Substitutions in a nanobody designed against a Pseudomonas DUF1652 protein

The target was a DUF1652 domain-containing protein from an unclassified Pseudomonas.

Target sequence: MFLSALELRNIIESSFLPKRCQCSLSPDLKMTVKVFAEDGTDTLDLLRTDIDAQHLNSCREIHELIAGLRSDLYHHHGENEHHEVLGKAL

Starting nanobody, numbered sequentially along the chain: QVQLQESGGGLVQAGGSLRLSCAASGITFSNNVLAWYRQTPGKQRERIAIIFQGGRTRYVDSVKGRFTISRDDAKNTMYLQMNSLIPEDTAVYYCNLYTVKSDYDEAFWGRGTQVTVSS

Predicted structure:
Amino acid sequence: MFLSALELRNIIESSFLPKRCQCSLSPDLKMTVKVFAEDGTDTLDLLRTDIDAQHLNSCREIHELIAGLRSDLYHHHGENEHHEVLGKAL
Amino acid sequence: QVQLQESGGGLVQAGGSLRLSCAASGITFSNNVLAWYRQTPGKQRERIAIIFQGGRTRYVDSVKGRFTISRDDAKNTMYLQMNSLIPEDTAVYYCNLYTVKSDYDEAFWGRGTQVTVSS
């Protein structure tokens, strides 16, 4: 594995701020990512399980995972990622 | 003891419909994430539909527009409405519950129900 479990979890969890994110890694290198709603409850906006962390062997692969998770989050949530990411011009 | 029980599987002609149900004992569906998985022989189980605590849903492309997941937390029951069935939908279908506790996560599985779509 390219990074330590702690480093990988920190990178993934921080990529979703300000949303709360919990990333866990099992001994068999299966990863679960939970992204919570911003309503103060334990309601999830994203749950991805059985991610094969064993094959995250480069910065590119980690970036692609995060991009896929973010795509799922914002498509799934119904928000246009374009509005949130590019809204700085307004 | 937590138990999930699927029902509603069976043999159906292509183009037909089935409605699967999953009932639980020993755990409530409210505040938890529910999903349907399916498995064909020799392949890994795949998640085909998921429904979150707030009722939002997501589907894999192969079933989108044909299958509908729903939940009735008052009846502690989850459903999968399966329309426009094709032979490729033949599989064992599993009910899945994923707990969302801050201290402890676990998944619970039903025993599965066979769906067979004939041409």

All structures and binding outcomes came from computed predictions of the interface, and none was measured.

Round 1. The R56W+R58Y variant was predicted to be less able to bind the target than the starting design, which remained the reference. In the binder's CDR2, Arg56 had formed a salt bridge with target Asp45 and a hydrogen bond to the Leu44 backbone, while Arg58 had paired with target Asp72 and rested against His76. The variant could not be placed confidently, but neutral aromatic side chains presumably could not replace the charge pairing.

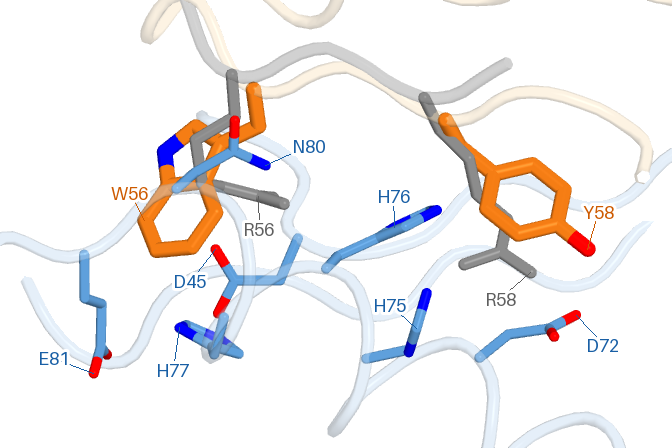
R56W+R58Y near target Asp45, Asp72 and His76, with old side chains in gray, new ones in orange and target residues in blue. In every panel, a dashed line is a polar contact in that particular model; the text counts only contacts that most of the models share.

Round 2. Y98I+D105W was evaluated, and predicted binding was weaker than for the reference. In CDR3, binder Tyr98 had lain against target Leu47 and Thr49, and binder Asp105 had formed a salt bridge with target Lys34. No reliable pose emerged. Losing the ring, exchanging the acid for a bulky indole, or both could have been responsible.

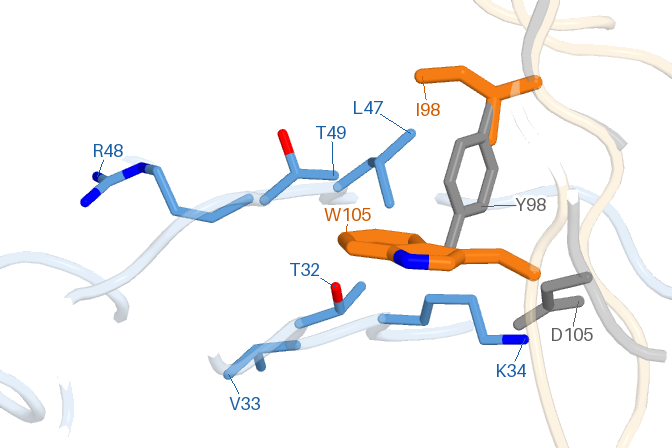
Y98I+D105W overlaid on the reference pose, with target Lys34, Leu47 and Thr49.

Round 3. Introducing F52Q+R56G was expected to lower binding. Phe52 in the binder's CDR2 had covered the target stretch from Leu44 to Leu47 and reached His76. The new contacts were uncertain, although polar glutamine seemed a poor match for this leucine-rich surface, and glycine left no side chain to pair with target Asp45.

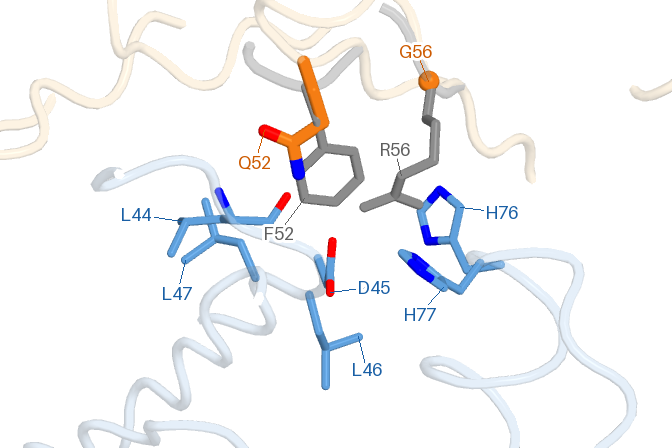
F52Q+R56G overlaid on the reference pose, with target Leu44 to Leu47 and His76.

Round 4. Following F52K+Y98W, the nanobody was predicted to bind less tightly. Both original binder rings had contacted target Leu47, and the variant had no dependable placement. Lysine may have brought an unfavorable charge to a largely nonpolar patch, despite nearby target Asp45, while tryptophan may have fitted poorly in the tyrosine's space.

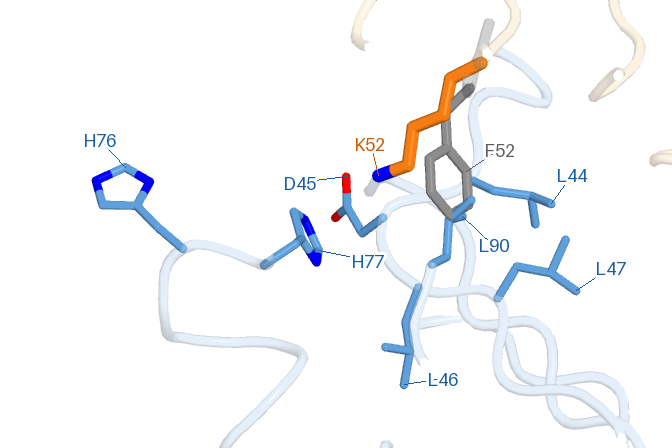
F52K with target Leu44, Asp45, Leu46 and Leu47.

Round 5. Modelling suggested that V33T+R56H left affinity lower than that of the reference. Binder Val33 in CDR1 had touched target Leu47, and threonine added a hydroxyl at that nonpolar position. Histidine, shorter than arginine and mostly neutral, was unlikely to preserve the salt bridge to target Asp45. The pose was too uncertain to confirm either explanation.

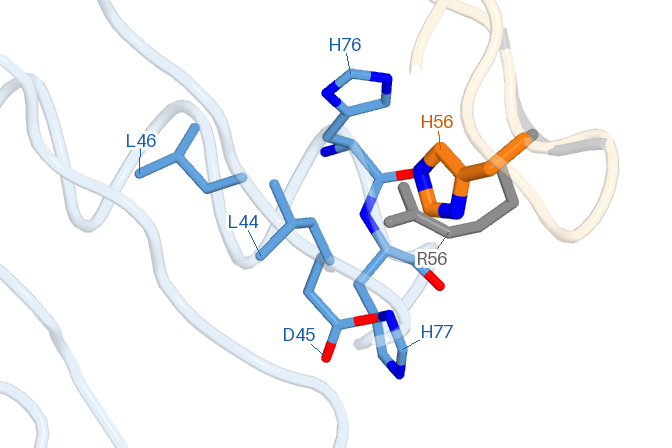
R56H overlaid on the reference pose, with target Leu44, Asp45 and His77.

Round 6. The Q53M+Y98V variant was expected to be less able to bind. Binder Gln53 in CDR2 had hydrogen-bonded to the backbone of target Asp42 and Leu44 and leaned on Thr43. Methionine lacks the amide suited to such bonds, and valine at binder position 98 probably fell short of target Leu47 and Thr49, although the variant's contacts were unresolved.

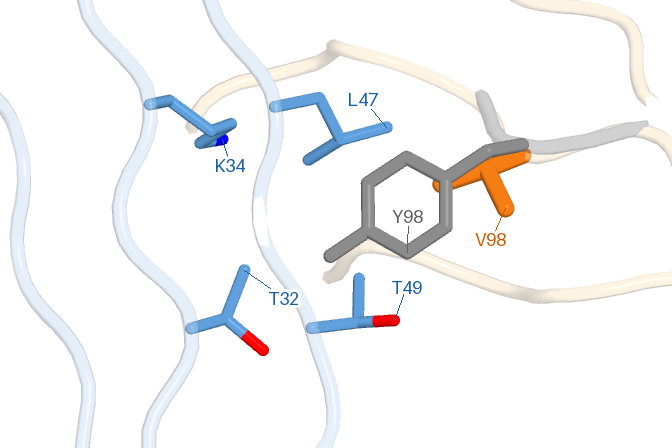
Y98V overlaid on the reference pose, with target Thr32, Lys34, Leu47 and Thr49.

Round 7. Evaluation of R58N+Y98F gave stronger predicted binding, and the variant became the reference. Binder Asn58 gave up the salt bridge with target Asp72 but stayed against His76 and gained a hydrogen bond to it. Binder Phe98 kept the contacts with target Leu47 and Thr49 and added Thr32 and Lys34. Removing the hydroxyl may have let the ring settle more fully onto the target strands, but neither substitution was tested alone.

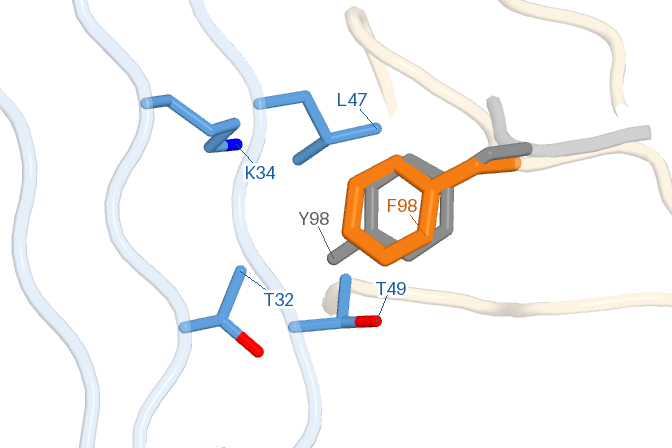
Y98F with target Thr32, Lys34, Leu47 and Thr49.

Round 8. Introducing T57Y+F98T lowered predicted binding sharply relative to the new reference. Binder Thr57 in CDR2 had made no consistent target contact, whereas Phe98 had spanned target Thr32, Lys34, Leu47 and Thr49. No trustworthy pose was obtained. Replacing that ring with a small polar side chain was the likelier cause, although the added bulk at position 57 could have contributed.

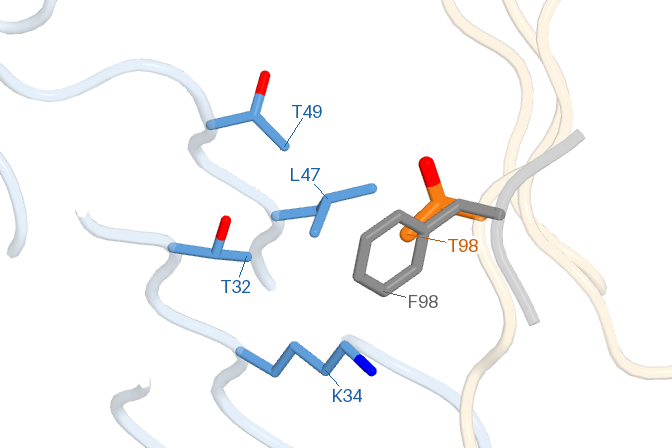
F98T with target Thr32, Lys34, Leu47 and Thr49.

Round 9. Following F52R+T57N, the nanobody was expected to bind far less tightly. In this reference, binder Phe52 lay across target Leu44, Asp45, Leu46 and His76, and binder Thr57 had no stable partner on the target. The variant's arrangement was uncertain, but a flexible, charged arginine plausibly could not supply the flat nonpolar face of phenylalanine.

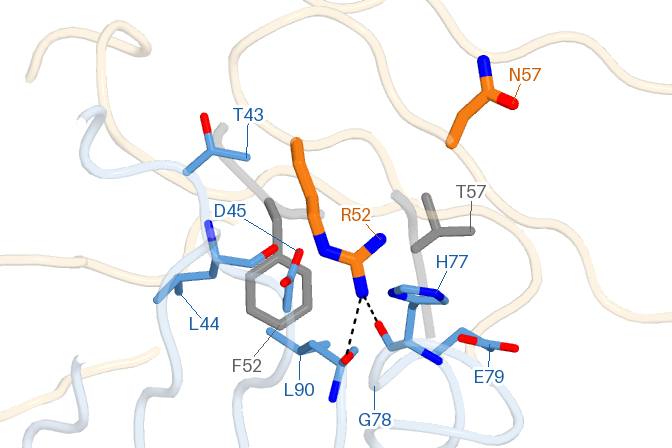
F52R+T57N with target Thr43, Leu44, Asp45 and His77.

Round 10. Modelling suggested that F98Y+D105W left affinity much lower than before. Binder Asp105 had both paired with target Lys34 and hydrogen-bonded to Ser24, a combination that tryptophan was unlikely to reproduce. The restored hydroxyl at binder position 98 may also have disturbed the ring's contacts with target Thr32 and Lys34. No reliable pose resulted, and the two effects could not be separated.

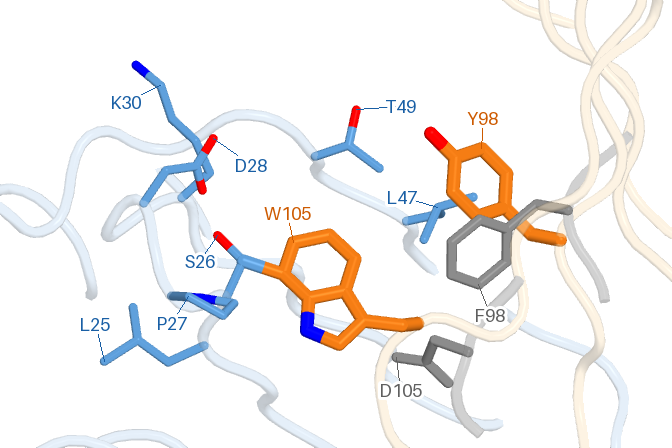
F98Y+D105W with target Leu25 to Asp28, Lys30, Leu47 and Thr49.

Round 11. The V100L+D105L variant was predicted to be far less able to bind. Binder Val100 in CDR3 had sat against the target loop at Asp42 and Leu44, and the fit of leucine there was unknown because the variant could not be positioned reliably. At binder position 105, leucine resembled aspartate in shape but lacked its charge and oxygens, presumably forfeiting the bonds to target Lys34 and Ser24.

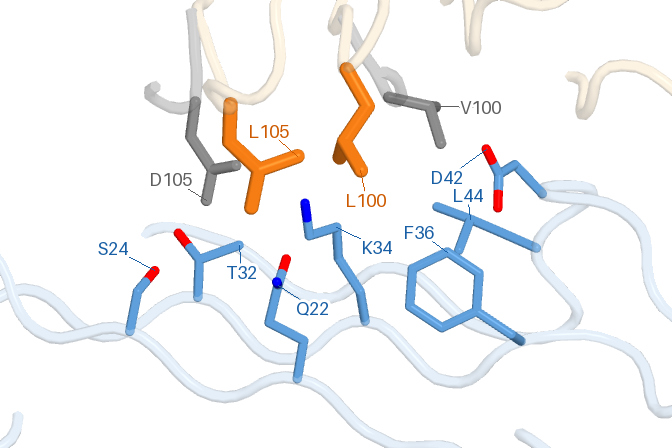
V100L+D105L overlaid on the reference pose, with target Ser24, Lys34, Asp42 and Leu44.

Round 12. I50V+N58R was evaluated, and computed binding was weaker than for the reference. In CDR2, binder Ile50 had contacted target Leu47, and binder Asn58 had hydrogen-bonded to target His76. The shorter valine may have loosened the nonpolar contact, and arginine may have sacrificed the hydrogen bond. With the pose in doubt, it was unclear whether the earlier salt bridge to target Asp72 returned.

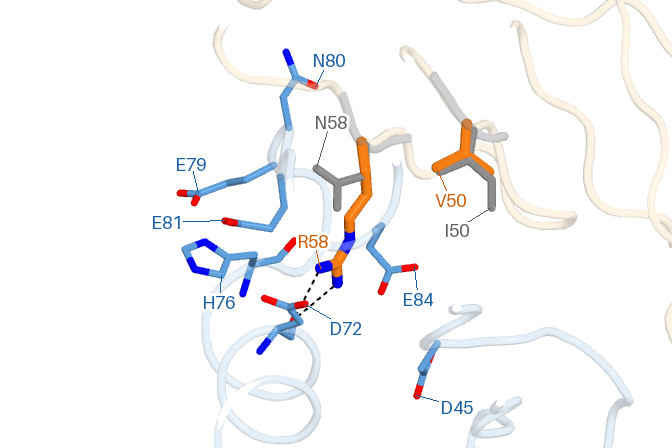
I50V+N58R with target Asp45, Asp72 and His76.

Round 13. Introducing T99R+K101G raised predicted binding greatly, and both CDR3 substitutions were carried forward. Neither threonine nor arginine at binder position 99 touched the target consistently, and Gly101 lost the contact that Lys101 had made with target Asp42. The pose shifted: binder Asp105 came to rest against target Lys34 but lost its hydrogen bond to Ser24, and binder Arg56 lost its bond to the target Leu44 backbone. These contacts did not explain the gain. One possibility was that glycine's flexibility allowed a more favorable loop shape.

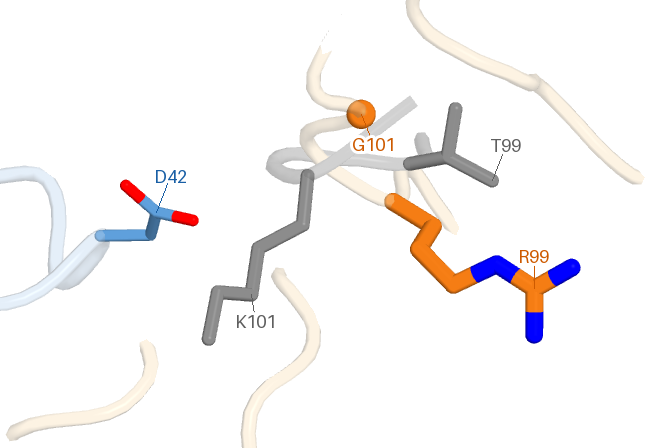
T99R+K101G with target Asp42.

Round 14. Following Q53G+N58W, the nanobody was predicted to bind far less tightly than the updated reference. Binder Gly53 lost the hydrogen bonds to the backbone of target Asp42 and Leu44 and only grazed Thr43. Binder Asn58 had bonded to the target Asp72 backbone and lain against His76, whereas tryptophan merely brushed Asp72. Binder Ile50 also parted from target Leu47, and binder Phe98 from target Lys34, suggesting that the disruption spread beyond the replaced amides.

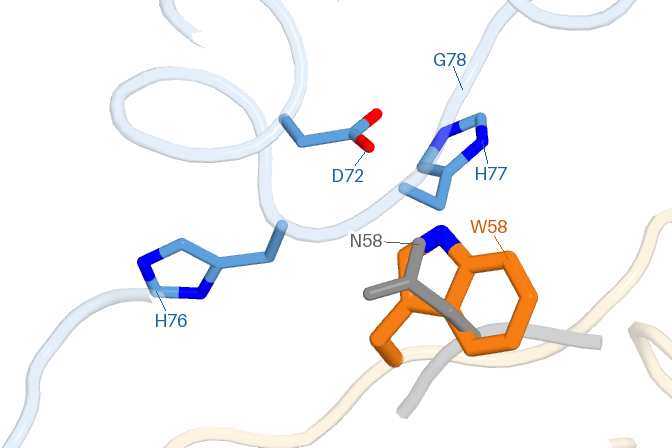
N58W with target Asp72, His76 and His77.

Round 15. Modelling suggested that F52L+V100P left affinity much lower. Binder Phe52 had covered target Leu44 through Leu47, but leucine reached only Asp45. Binder Val100 had contacted target Phe36, Asp42 and Leu44, of which proline retained only Leu44. Binder Val33 also lost contact with target Leu44, and a new hydrogen bond from the binder Gly101 backbone to target Lys34 evidently did not compensate. Hydrophobicity alone seemed insufficient at position 52, although proline may also have distorted CDR3.

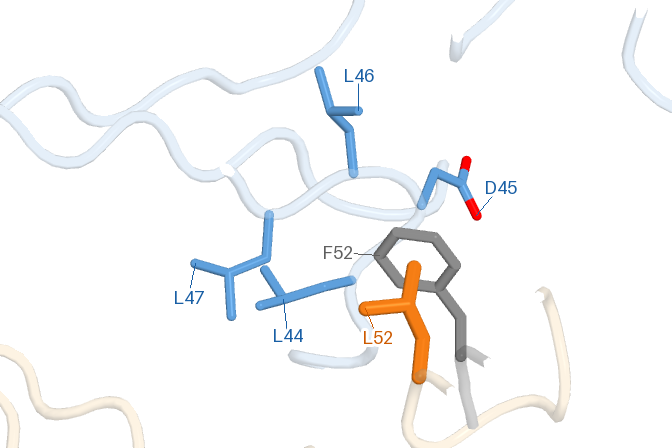
F52L with target Leu44, Asp45, Leu46 and Leu47.

Round 16. The V100Y+A107E variant was expected to be better able to bind, and it became the reference. Binder Tyr100 kept the contact with target Leu44, exchanged Phe36 for Lys34, and hydrogen-bonded to the Asp42 backbone. Also in CDR3, binder Glu107 just reached target Thr49, where alanine had made no regular contact. Binder Asp105 regained its bond to target Ser24 but lost its close packing against Lys34. Binder Val33 lost contact with target Leu44, and binder Gln53 its bond to target Asp42. Tyrosine's combination of ring and hydroxyl offered a plausible explanation, but its effect was not isolated.

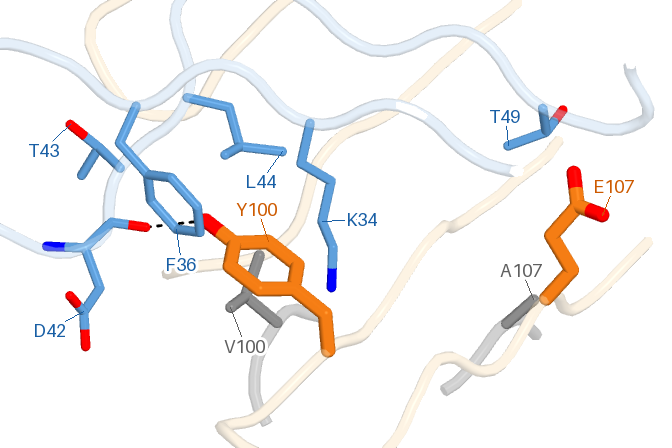
V100Y+A107E with target Lys34, Phe36, Asp42, Leu44 and Thr49.

Round 17. Evaluation of R56W+D105Y gave far weaker predicted binding than the reference. Binder Arg56 had formed a salt bridge with target Asp45, lain against His77 and hydrogen-bonded to the Leu73 backbone. Binder Asp105 had engaged target Lys34 and Ser24. The variant found no convincing placement, and the loss of charge pairing in both CDR2 and CDR3 was a probable cause.

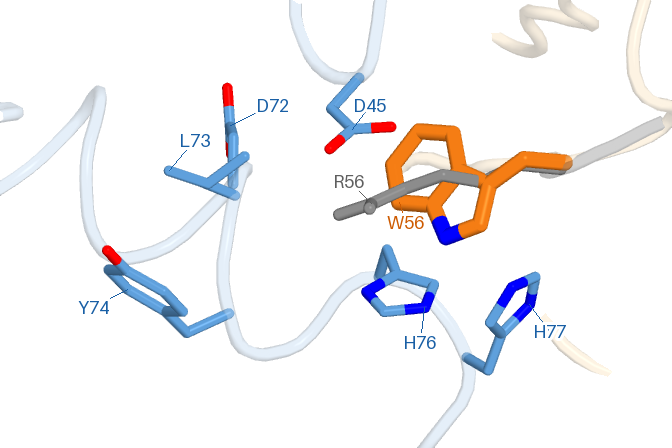
R56W overlaid on the reference pose, with target Asp45, Leu73 and His77.

The best design overall was the round 16 variant, which carried R58N+Y98F+T99R+V100Y+K101G+A107E. Its interface was modelled with confidence, and its predicted binding was far stronger than that of the starting nanobody.

Final sequence: QVQLQESGGGLVQAGGSLRLSCAASGITFSNNVLAWYRQTPGKQRERIAIIFQGGRTNYVDSVKGRFTISRDDAKNTMYLQMNSLIPEDTAVYYCNLFRYGSDYDEEFWGRGTQVTVSS

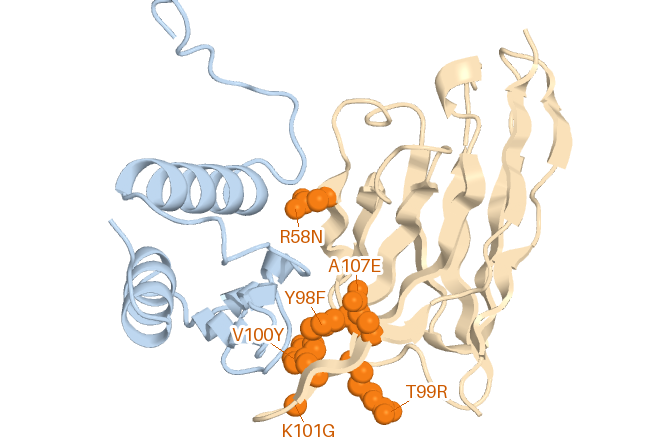
The final complex, with the target in pale blue, the binder in pale orange and side chains that differ from the start as orange spheres.

The predictions favored a binder that covered the target segment from Leu44 to Leu47 with aromatic and nonpolar side chains. Binder Phe52 lay along this segment, with Val33, Ile50 and Phe98 gathered around target Leu47. Binder Tyr100 extended the cover from target Leu44 to Lys34 while bonding to the Asp42 backbone. Binder Arg99 and Gly101 were also strongly favored as a pair, although neither contacted the target consistently.

Around this center, the predictions favored complementary charges and hydrogen-bonding groups: binder Arg56 opposite target Asp45, binder Asp105 opposite target Lys34 and Ser24, and amides at binder positions 53 and 58 to engage the target backbone at Leu44 and Asp72. Arg47 in the binder framework bonded to the target Leu47 backbone, although it sat near the like charge of target Arg48 and was never varied.

The predictions disfavored variants that replaced binder Phe52, moved away from phenylalanine at position 98, removed the charge at 56 or 105, lost the amide at 53, or put an aromatic ring at 58. Because every substitution was made alongside another, the case for avoiding a change was firmest at binder positions 52, 56 and 105, where several different replacements all accompanied weaker predicted binding.